The binder in this run covered a helical ridge on a putative restriction endonuclease domain-containing protein from Rhodobium, reaching onto the strands and loops at either side. That surface mixes aromatic and aliphatic side chains with polar and charged ones.

The target's sequence: MGEMAHVQMTAAEFLAWHEGRDDKWELVGGFPVQMMTGATRRHDQVVVNTLVELRNALRGSPCWPTTDNITVFTGHGANVRRPNVTVDCGAFVGTDLQANDPRMVVEVLSKSTRAFDQVQKLEEYKALDTLAYVLFLDTDAPRAKLYFRDASRLWDSRDFIGLDSVVELPELGAGLALVDLYDGLAFEADQPA

The starting design, a 63-residue minibinder: MRRFFSPFMLNDPYYRENFRRYRPPFKEMLESGDFFDFLFDEEEKEEFREFLEAMFELLRRER

The two are predicted to dock like this:
């Protein structure tokens, strides 16, 4: 569990407070929450694979995947999040600390991920008008849940189970094969009895 | 067995404020089951239900 400050802040106060710090914090419901550093090697590998696949698929477009060093404003500008991966289609400004036109976020889950925070994150992301996709990736099994907007811009979802599945992202002109996202990971179902 | 929802979370201003703010979505998630089933195994679901019941009682008493 990350360290949490007990004094509520606005986003402007939080950004000023965070400026120049080396550690990573989010702002959630006015509370600064320190990001935990205990992500497993499995979690890291899925993040890396996701970054690689998105970077390759987006080559030649104005969109770029970013790491959790880049912030995303949610909660109508009151919250500051650091998704594991963000696809930003906004202007590329090398000194920026935030995504300027986030079109997709990816959250890579592990057994240490608190479920309460994921429910809250999903609702925050659904309320962010620039997002076309929210992707959740499990680390303990090759499975994903994609949230996407239908033609009426209402959110819908689809599960992808197994290494043969492909997450289609037509608004980005991309597809993410689970076999690639989970490259290098072993699962109980893949091991000999 | 490791607990996923500590009783200390009920008194944590972070969880109380965020639960107060997002109360209807938590109920909706439980009723749909779809995202809840993706996130939680059976033991975690029961702990989460117990946590929600305790938090609803706390918030009711504050009114």
């Amino acid at each position: 569990m990350g360290e949490m400050a007990h004094v509520q802040m606005t986003a402007a106060e939080f950004l000023a407070w965070h400026e120049g710090r080396d550690d990573k914090w989010e702002l959630v419901g006015g509370f600064p929450v320190q990001m935990m550093t205990g992500a497993t090697r499995r979690h890291d590998q899925v993040v890396v694979n996701t970054l690689v696949e998105l970077r390759n698929a987006l080559r030649g477009s104005p969109c770029w995947p970013t790491t959790d060093n880049i912030t995303v404003f949610t909660g109508h500008g009151a919250n500051v999040r650091r998704p594991n991966v963000t696809v930003d289609c906004g202007a590329f400004v090398g000194t920026d600390l935030q995504a300027n036109d986030p079109r997709m976020v990816v959250e890579v889950l592990s057994k240490s991920t608190r479920a309460f925070d994921q429910v809250q994150k999903l609702e925050e992301y659904k309320a962010l008008d620039t997002l076309a996709y929210v992707l959740f990736l499990d680390t303990d099994a090759p499975r994903a849940k994609l949230y996407f907007r239908d033609a009426s811009r209402l959110w819908d979802s689809r599960d992808f189970i197994g290494l043969d599945s492909v997450v289609e992202l037509p608004e980005l002109g991309a597809g993410l094969a689970l076999v690639d996202l989970y490259d290098g990971l072993a699962f109980e179902a893949d091991q000999p009895a | 067995m490791r607990r996923f929802f500590s009783p200390f979370m009920l008194n944590d201003p972070y969880y109380r404020e965020n639960f107060r703010r997002y109360r209807p979505p938590f109920k909706e998630m439980l009723e749909s089951g779809d995202f809840f089933d993706f996130l939680f195994d059976e033991e975690e679901k029961e702990e989460f239900r117990e946590f929600l019941e305790a938090m609803f009682e706390l918030l009711r008493r504050e009114r």

All structures and outcomes here were computational predictions about the interface, not measurements. Each step mutated the parent sequence, meaning the best binder design up to that point.

## Step 1: P13F, E17F and F35W

For P13F, E17F and F35W, the model expected binding to fall. In the binder's second helix, Pro13 and Glu17 had rested on the target's Phe31, while the binder's loop residue Phe35 lay among target residues including Val119, Leu122 and Tyr147. The variant had no reliable pose. Crowding was plausible, since all three side chains grew.

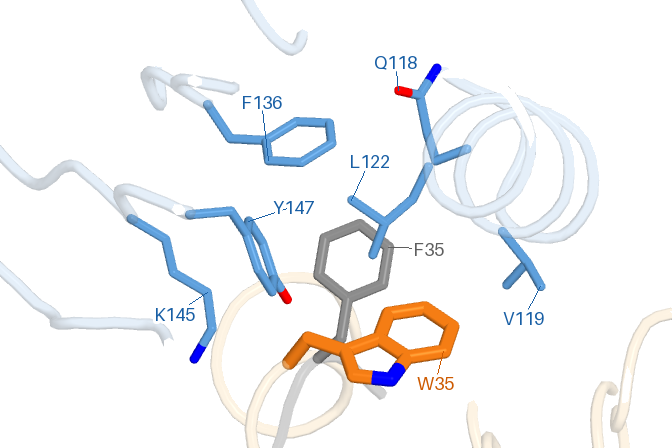
F35W near the target's Val119, Leu122 and Tyr147, with the old side chain gray, the new one orange and target residues blue. The close-ups each come from a single predicted structure, whose polar contacts are dashed; the text counts only contacts that most of the models share.

## Step 2: Y22F and F26Y

The predicted call on Y22F with F26Y was no real difference. Without its hydroxyl, the binder's position 22 lost a hydrogen bond to the target's Asn79 but still touched Gln120. The new Tyr26 covered the target's Phe116 and Val119 as phenylalanine had, suggesting that the ring mattered more than its tip.

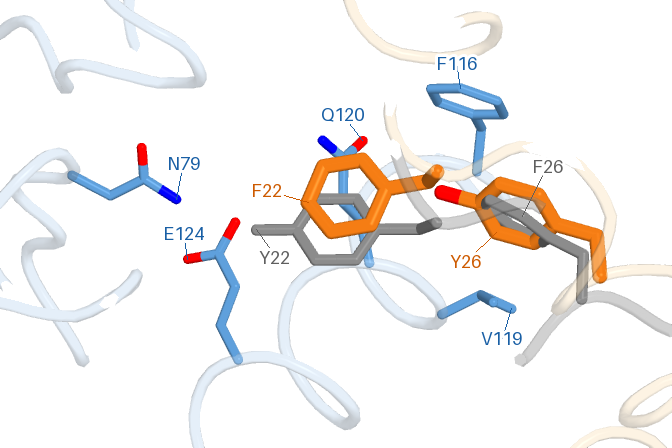
Y22F and F26Y with the target's Asn79, Phe116, Val119 and Gln120.

## Step 3: Y14L

As a variant of the parent sequence, Y14L was a weaker predicted binder. Tyr14, in the binder's second helix, had lain across the target's Val28, Phe31 and Val33 and hydrogen-bonded to Asp117. With leucine, the model could not place the binder confidently. Hydrophobicity alone apparently did not replace the broad ring and hydroxyl.

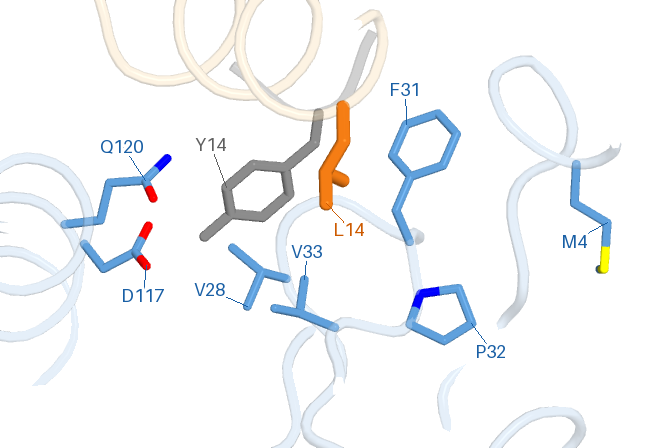
Y14L beside the target's Val28, Phe31, Val33 and Asp117.

## Step 4: F4E, P13L and Y15H

With F4E, P13L and Y15H, binding was expected to drop. The binder's Phe4 had no steady partner, but Pro13 had touched the target's Phe31, and Tyr15 its Phe116. Disturbing either contact might have hurt, though no dependable pose emerged to show which.

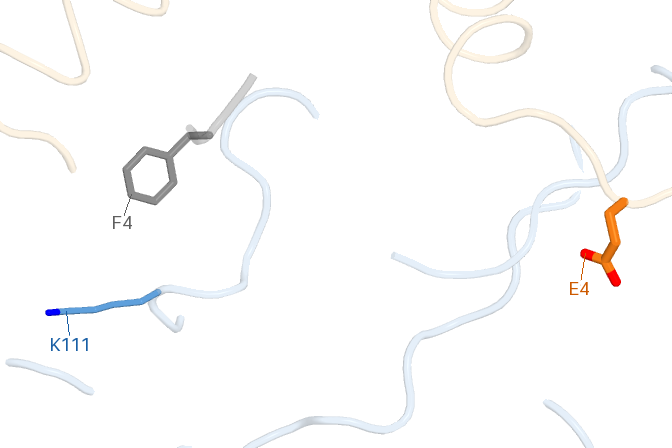
F4E, laid onto the parent's pose, near the target's Lys111.

## Step 5: F4R and F5Y

F4R with F5Y drew a better prediction, and both were carried forward. In the binder's opening loop, Phe5 had only grazed the target's Ala115 and Phe116. Tyr5 hydrogen-bonded to the backbone of both and packed against the target's Arg114 and Phe116, while Arg4 bonded to Arg114 through its own backbone. Together they seemed to fasten the loop to the start of the target's helix.

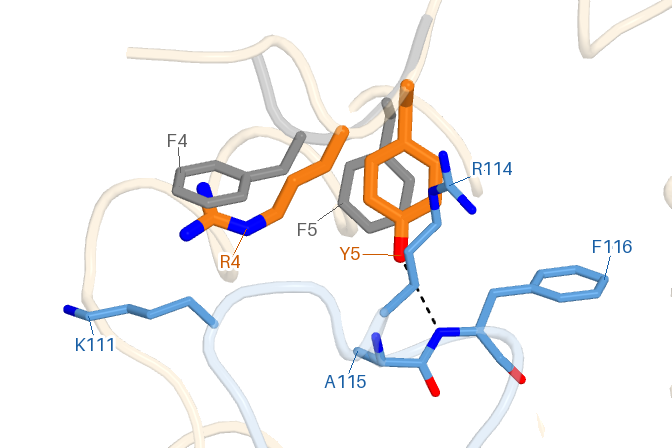
F5Y and F4R with the target's Lys111, Arg114, Ala115 and Phe116.

## Step 6: Y22H, F35I and E44A

The variant with Y22H, F35I and E44A was predicted to bind about as well as its parent. The binder's His22 only brushed the target's Gln120 and Glu123, and Ile35 gave up the contacts with the target's Gln118, Val119, Phe136 and Tyr147. Position 44 had no steady partner either way. Phe35 thus looked dispensable despite its packing.

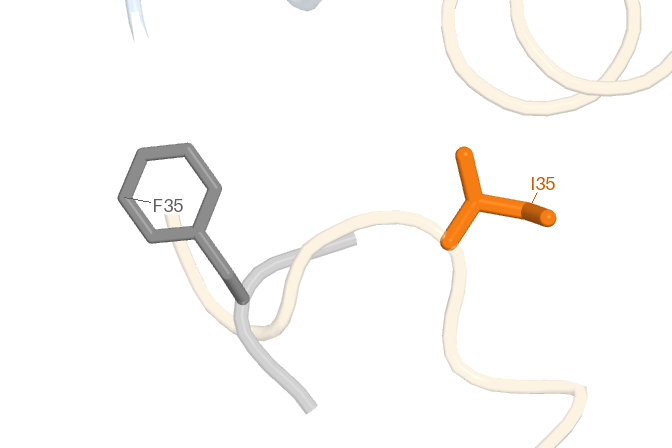
F35I, with the old binder laid onto the new pose and no target residue close enough to draw.

## Step 7: E17K and F19K

For E17K and F19K, the model expected binding to fall sharply. The binder's Glu17 had touched the target's Phe31, and Phe19 its Phe116. No convincing pose remained. Swapping a ring for a charge beside Phe116 was a likely cost, but the charge reversal at 17 could have contributed.

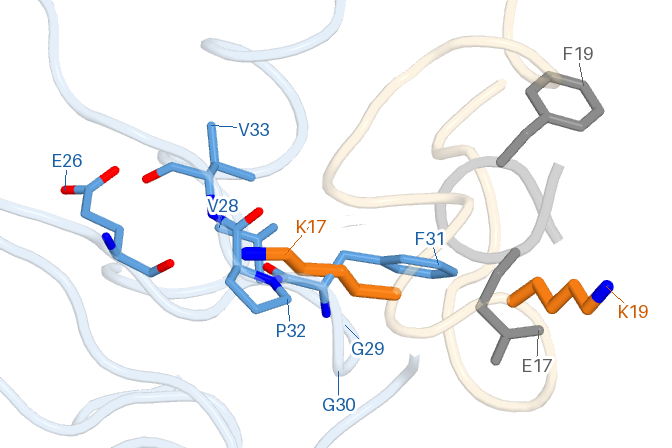
E17K and F19K, laid onto the parent's pose, with the target's Val28, Phe31 and Val33.

## Step 8: Y5L and F40W

The computed verdict on Y5L with F40W was much worse. Leucine could not supply the hydroxyl with which the binder's Tyr5 reached the target's backbone. Tryptophan added bulk where the binder's Phe40 had met the target's Thr113, Arg114 and Ala115. Either could explain why the model found no settled pose.

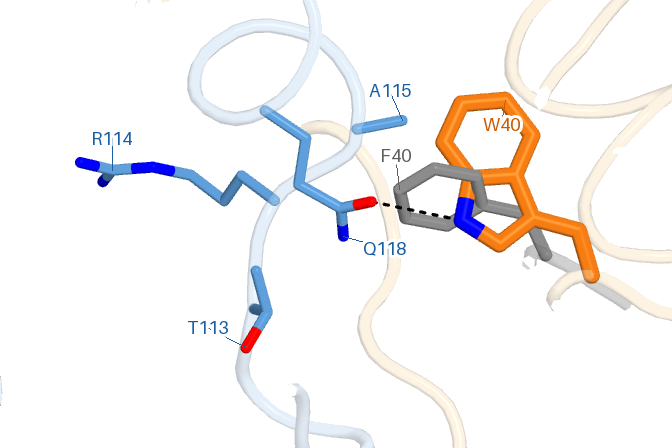
F40W beside the target's Thr113, Arg114, Ala115 and Gln118.

## Step 9: A54R

A54R made a weaker predicted binder than the parent sequence. Neither side chain at this site in the binder's third helix steadily touched the target. Elsewhere, some packing was gained, while the binder's Tyr5 lost its bond to the target's Phe116 and Phe48 left the target's Val119. Any effect was apparently indirect.

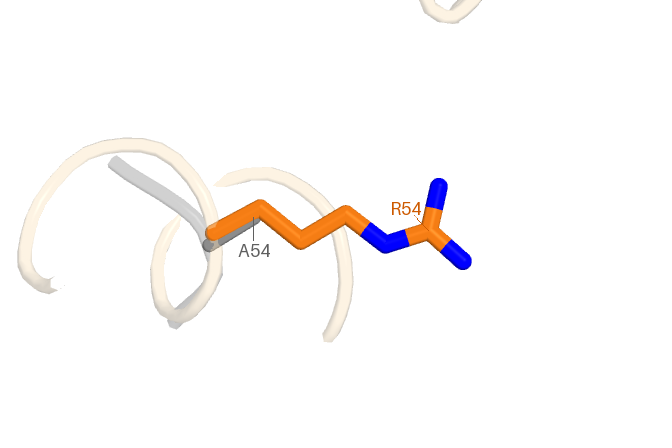
A54R, with no target residue close enough to draw.

## Step 10: S6T, E17V and F38V

With S6T, E17V and F38V, binding was expected to rise, and all three joined the parent sequence. The binder's Val17 offered a small nonpolar surface to the target's Phe31, and Thr6 made no steady contact. Val38 kept a backbone hydrogen bond to the target's Arg143 but shed packing on Ala144 and Lys145. These contacts did not clearly explain the gain.

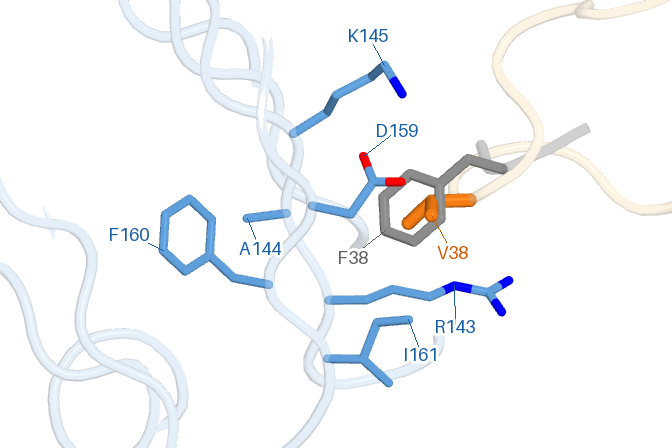
F38V near the target's Arg143, Ala144, Lys145 and Asp159.

## Step 11: F19Q and F51G

F19Q with F51G came out far worse in the prediction. The binder's Phe19 and Phe51 had both packed against the target's Phe116, from different helices. Removing the two rings left no trustworthy pose, probably by dismantling the pocket around Phe116. Glycine may also have loosened the third helix.

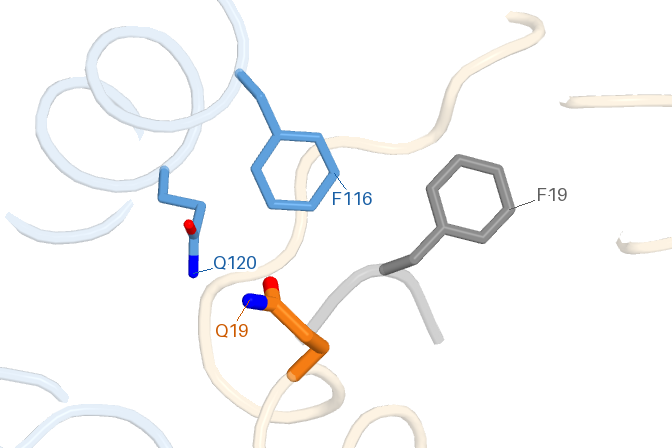
F19Q, laid onto the parent's pose, with the target's Phe116 and Gln120.

## Step 12: V17I, F26H and F40Y

The V17I, F26H and F40Y variant was a much weaker predicted binder, and its placement was uncertain. The binder's Phe26 had covered the target's Phe116 and Val119. Tyrosine had been tolerated there, but smaller, more polar histidine may have suited that greasy patch poorly. Added bulk at 17, by the target's Phe31, or at 40, by its Thr113 and Ala115, could also have been responsible.

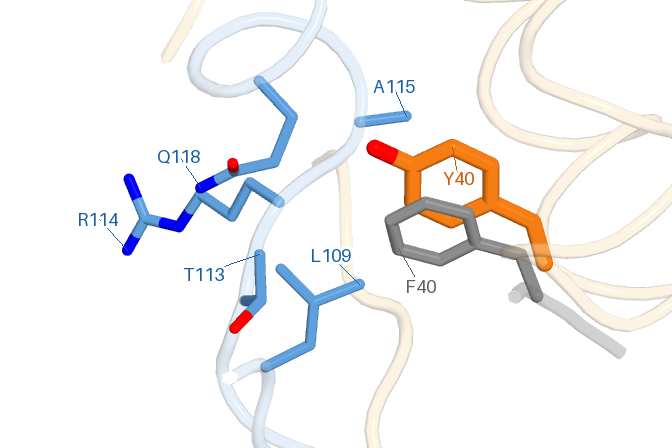
F40Y beside the target's Leu109, Thr113, Arg114 and Ala115.

## Step 13: P25V and K27R

For P25V and K27R, the model expected binding to improve, and both were kept. The binder's Val25 touched the target's Glu123 as proline had, and position 27 still had no steady partner. The binder's Phe36 gained contact with the target's Tyr147. Removing a proline may have steadied the second helix, though neither mutation was tested alone.

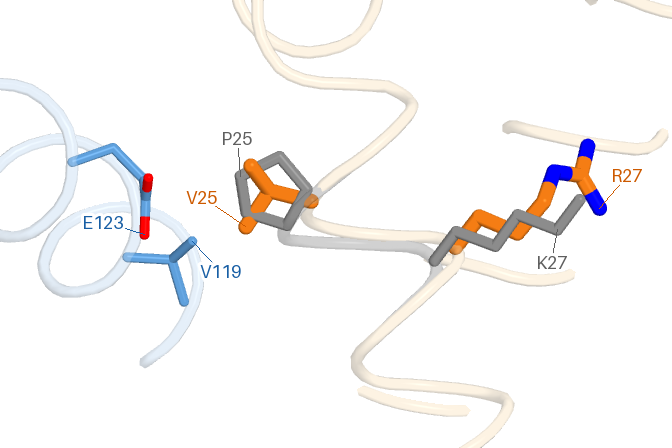
P25V and K27R with the target's Val119 and Glu123.

## Step 14: Y22L and F40G

The predicted call on Y22L with F40G was essentially a tie. The binder's Leu22 preserved packing on the target's Gln120 and Glu123. Gly40 dropped the contacts with the target's Thr113, Arg114 and Ala115, and the binder's Val38 let go of the target's Arg143. This stretch of loop seemed to contribute little in that parent.

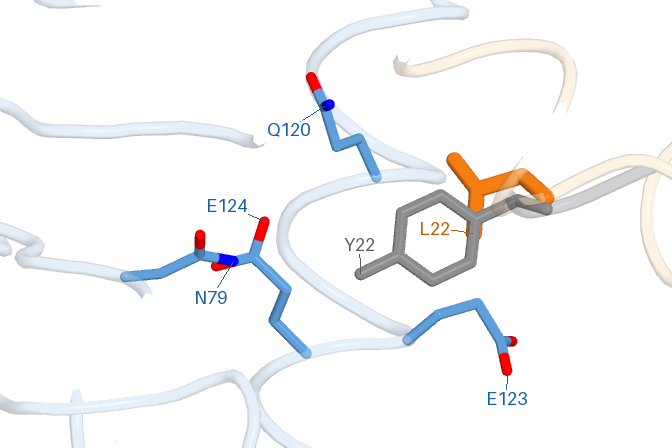
Y22L beside the target's Asn79, Gln120, Glu123 and Glu124.

## Step 15: M9D

M9D was predicted to bind far more weakly than its parent. Met9, in the binder's first helix, had packed against the target's Arg114. Aspartate might have formed a salt bridge there, but made no steady contact. The binder's Arg4 and Tyr5 also lost hydrogen bonds to the target's Arg114, Ala115 and Phe116, suggesting that methionine had braced the opening loop.

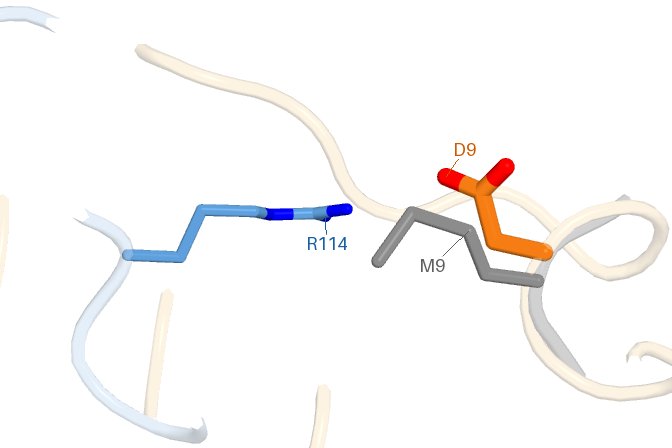
M9D next to the target's Arg114.

## Step 16: F36S

With F36S, binding was expected to rise, and the mutation was carried forward. The binder's Phe36 had packed on the target's Gln118, Val119, Leu122 and Tyr147, whereas Ser36 made a backbone hydrogen bond to the target's Lys145. The binder's Asp37 now met the target's Leu122 and hydrogen-bonded to Tyr147, while Val38 left the target's Arg143. Losing the ring apparently let the loop settle differently against the strands.

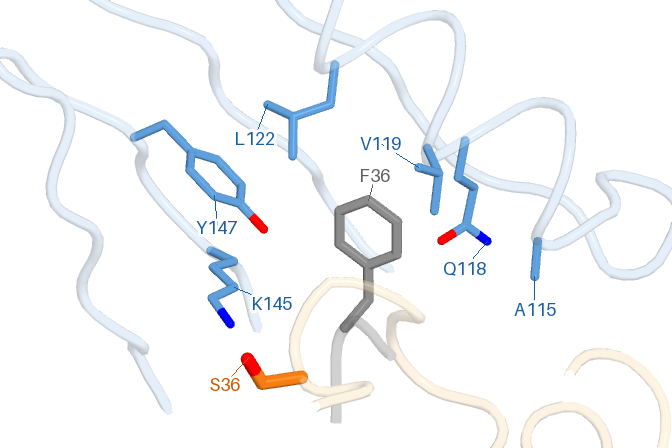
F36S among the target's Gln118, Val119, Leu122, Lys145 and Tyr147.

## Step 17: F48G

The computed verdict on F48G was far worse. Phe48, in the binder's third helix, had covered the target's Ala115, Phe116 and Val119, while glycine only skimmed Ala115. The binder's Asp37 also lost its hold on the target's Leu122 and Tyr147. The ring probably both buried the ridge and supported the neighboring loop.

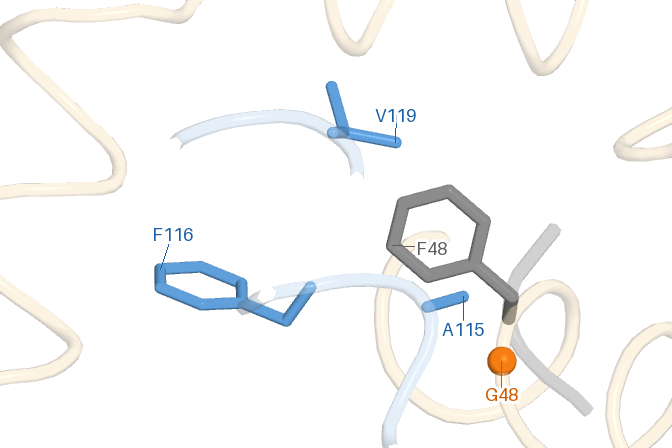
F48G beside the target's Ala115, Phe116 and Val119.

## What this target wants

The best design came from step 16 and carried F4R, F5Y, S6T, E17V, P25V, K27R, F36S and F38V. It had a confidently modelled interface and was predicted to bind far better than the start.

Its sequence: MRRRYTPFMLNDPYYRVNFRRYRPVFREMLESGDFSDVLFDEEEKEEFREFLEAMFELLRRER

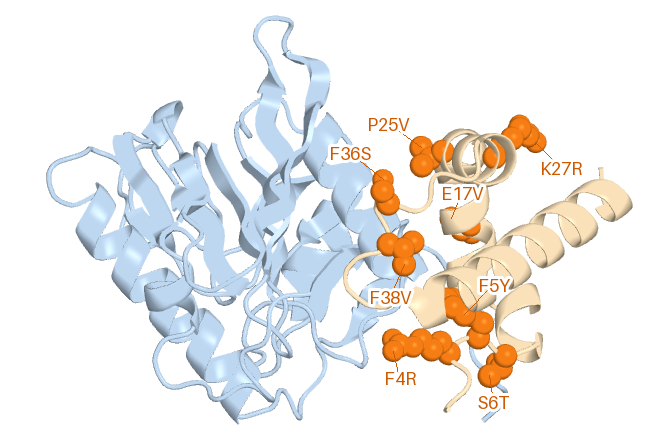
The final complex, with the target pale blue, the binder pale orange and side chains that differ from the start as orange spheres.

Above all, the predictions favored an aromatic pocket around the target's Phe116 and adjoining Ala115 and Val119, built from binder positions 15, 19, 26, 48 and 51. Variants with small or strongly polar residues there fared poorly, although only Phe48 was tested alone.

On one flank, they favored the binder's Tyr14 across the target's Val28, Phe31 and Val33, with compact Pro13 and Val17 alongside. Near the target's Arg114, they favored Tyr5 for backbone hydrogen bonds and nonpolar Met9 over aspartate.

Binder position 22 accepted varied side chains, and the loop from 35 to 40 tolerated or preferred smaller ones at several sites. The changes to avoid, by these predictions, were stripping rings from the central pocket, putting an acid at 9 or arginine at 54, and possibly enlarging that loop's aromatics.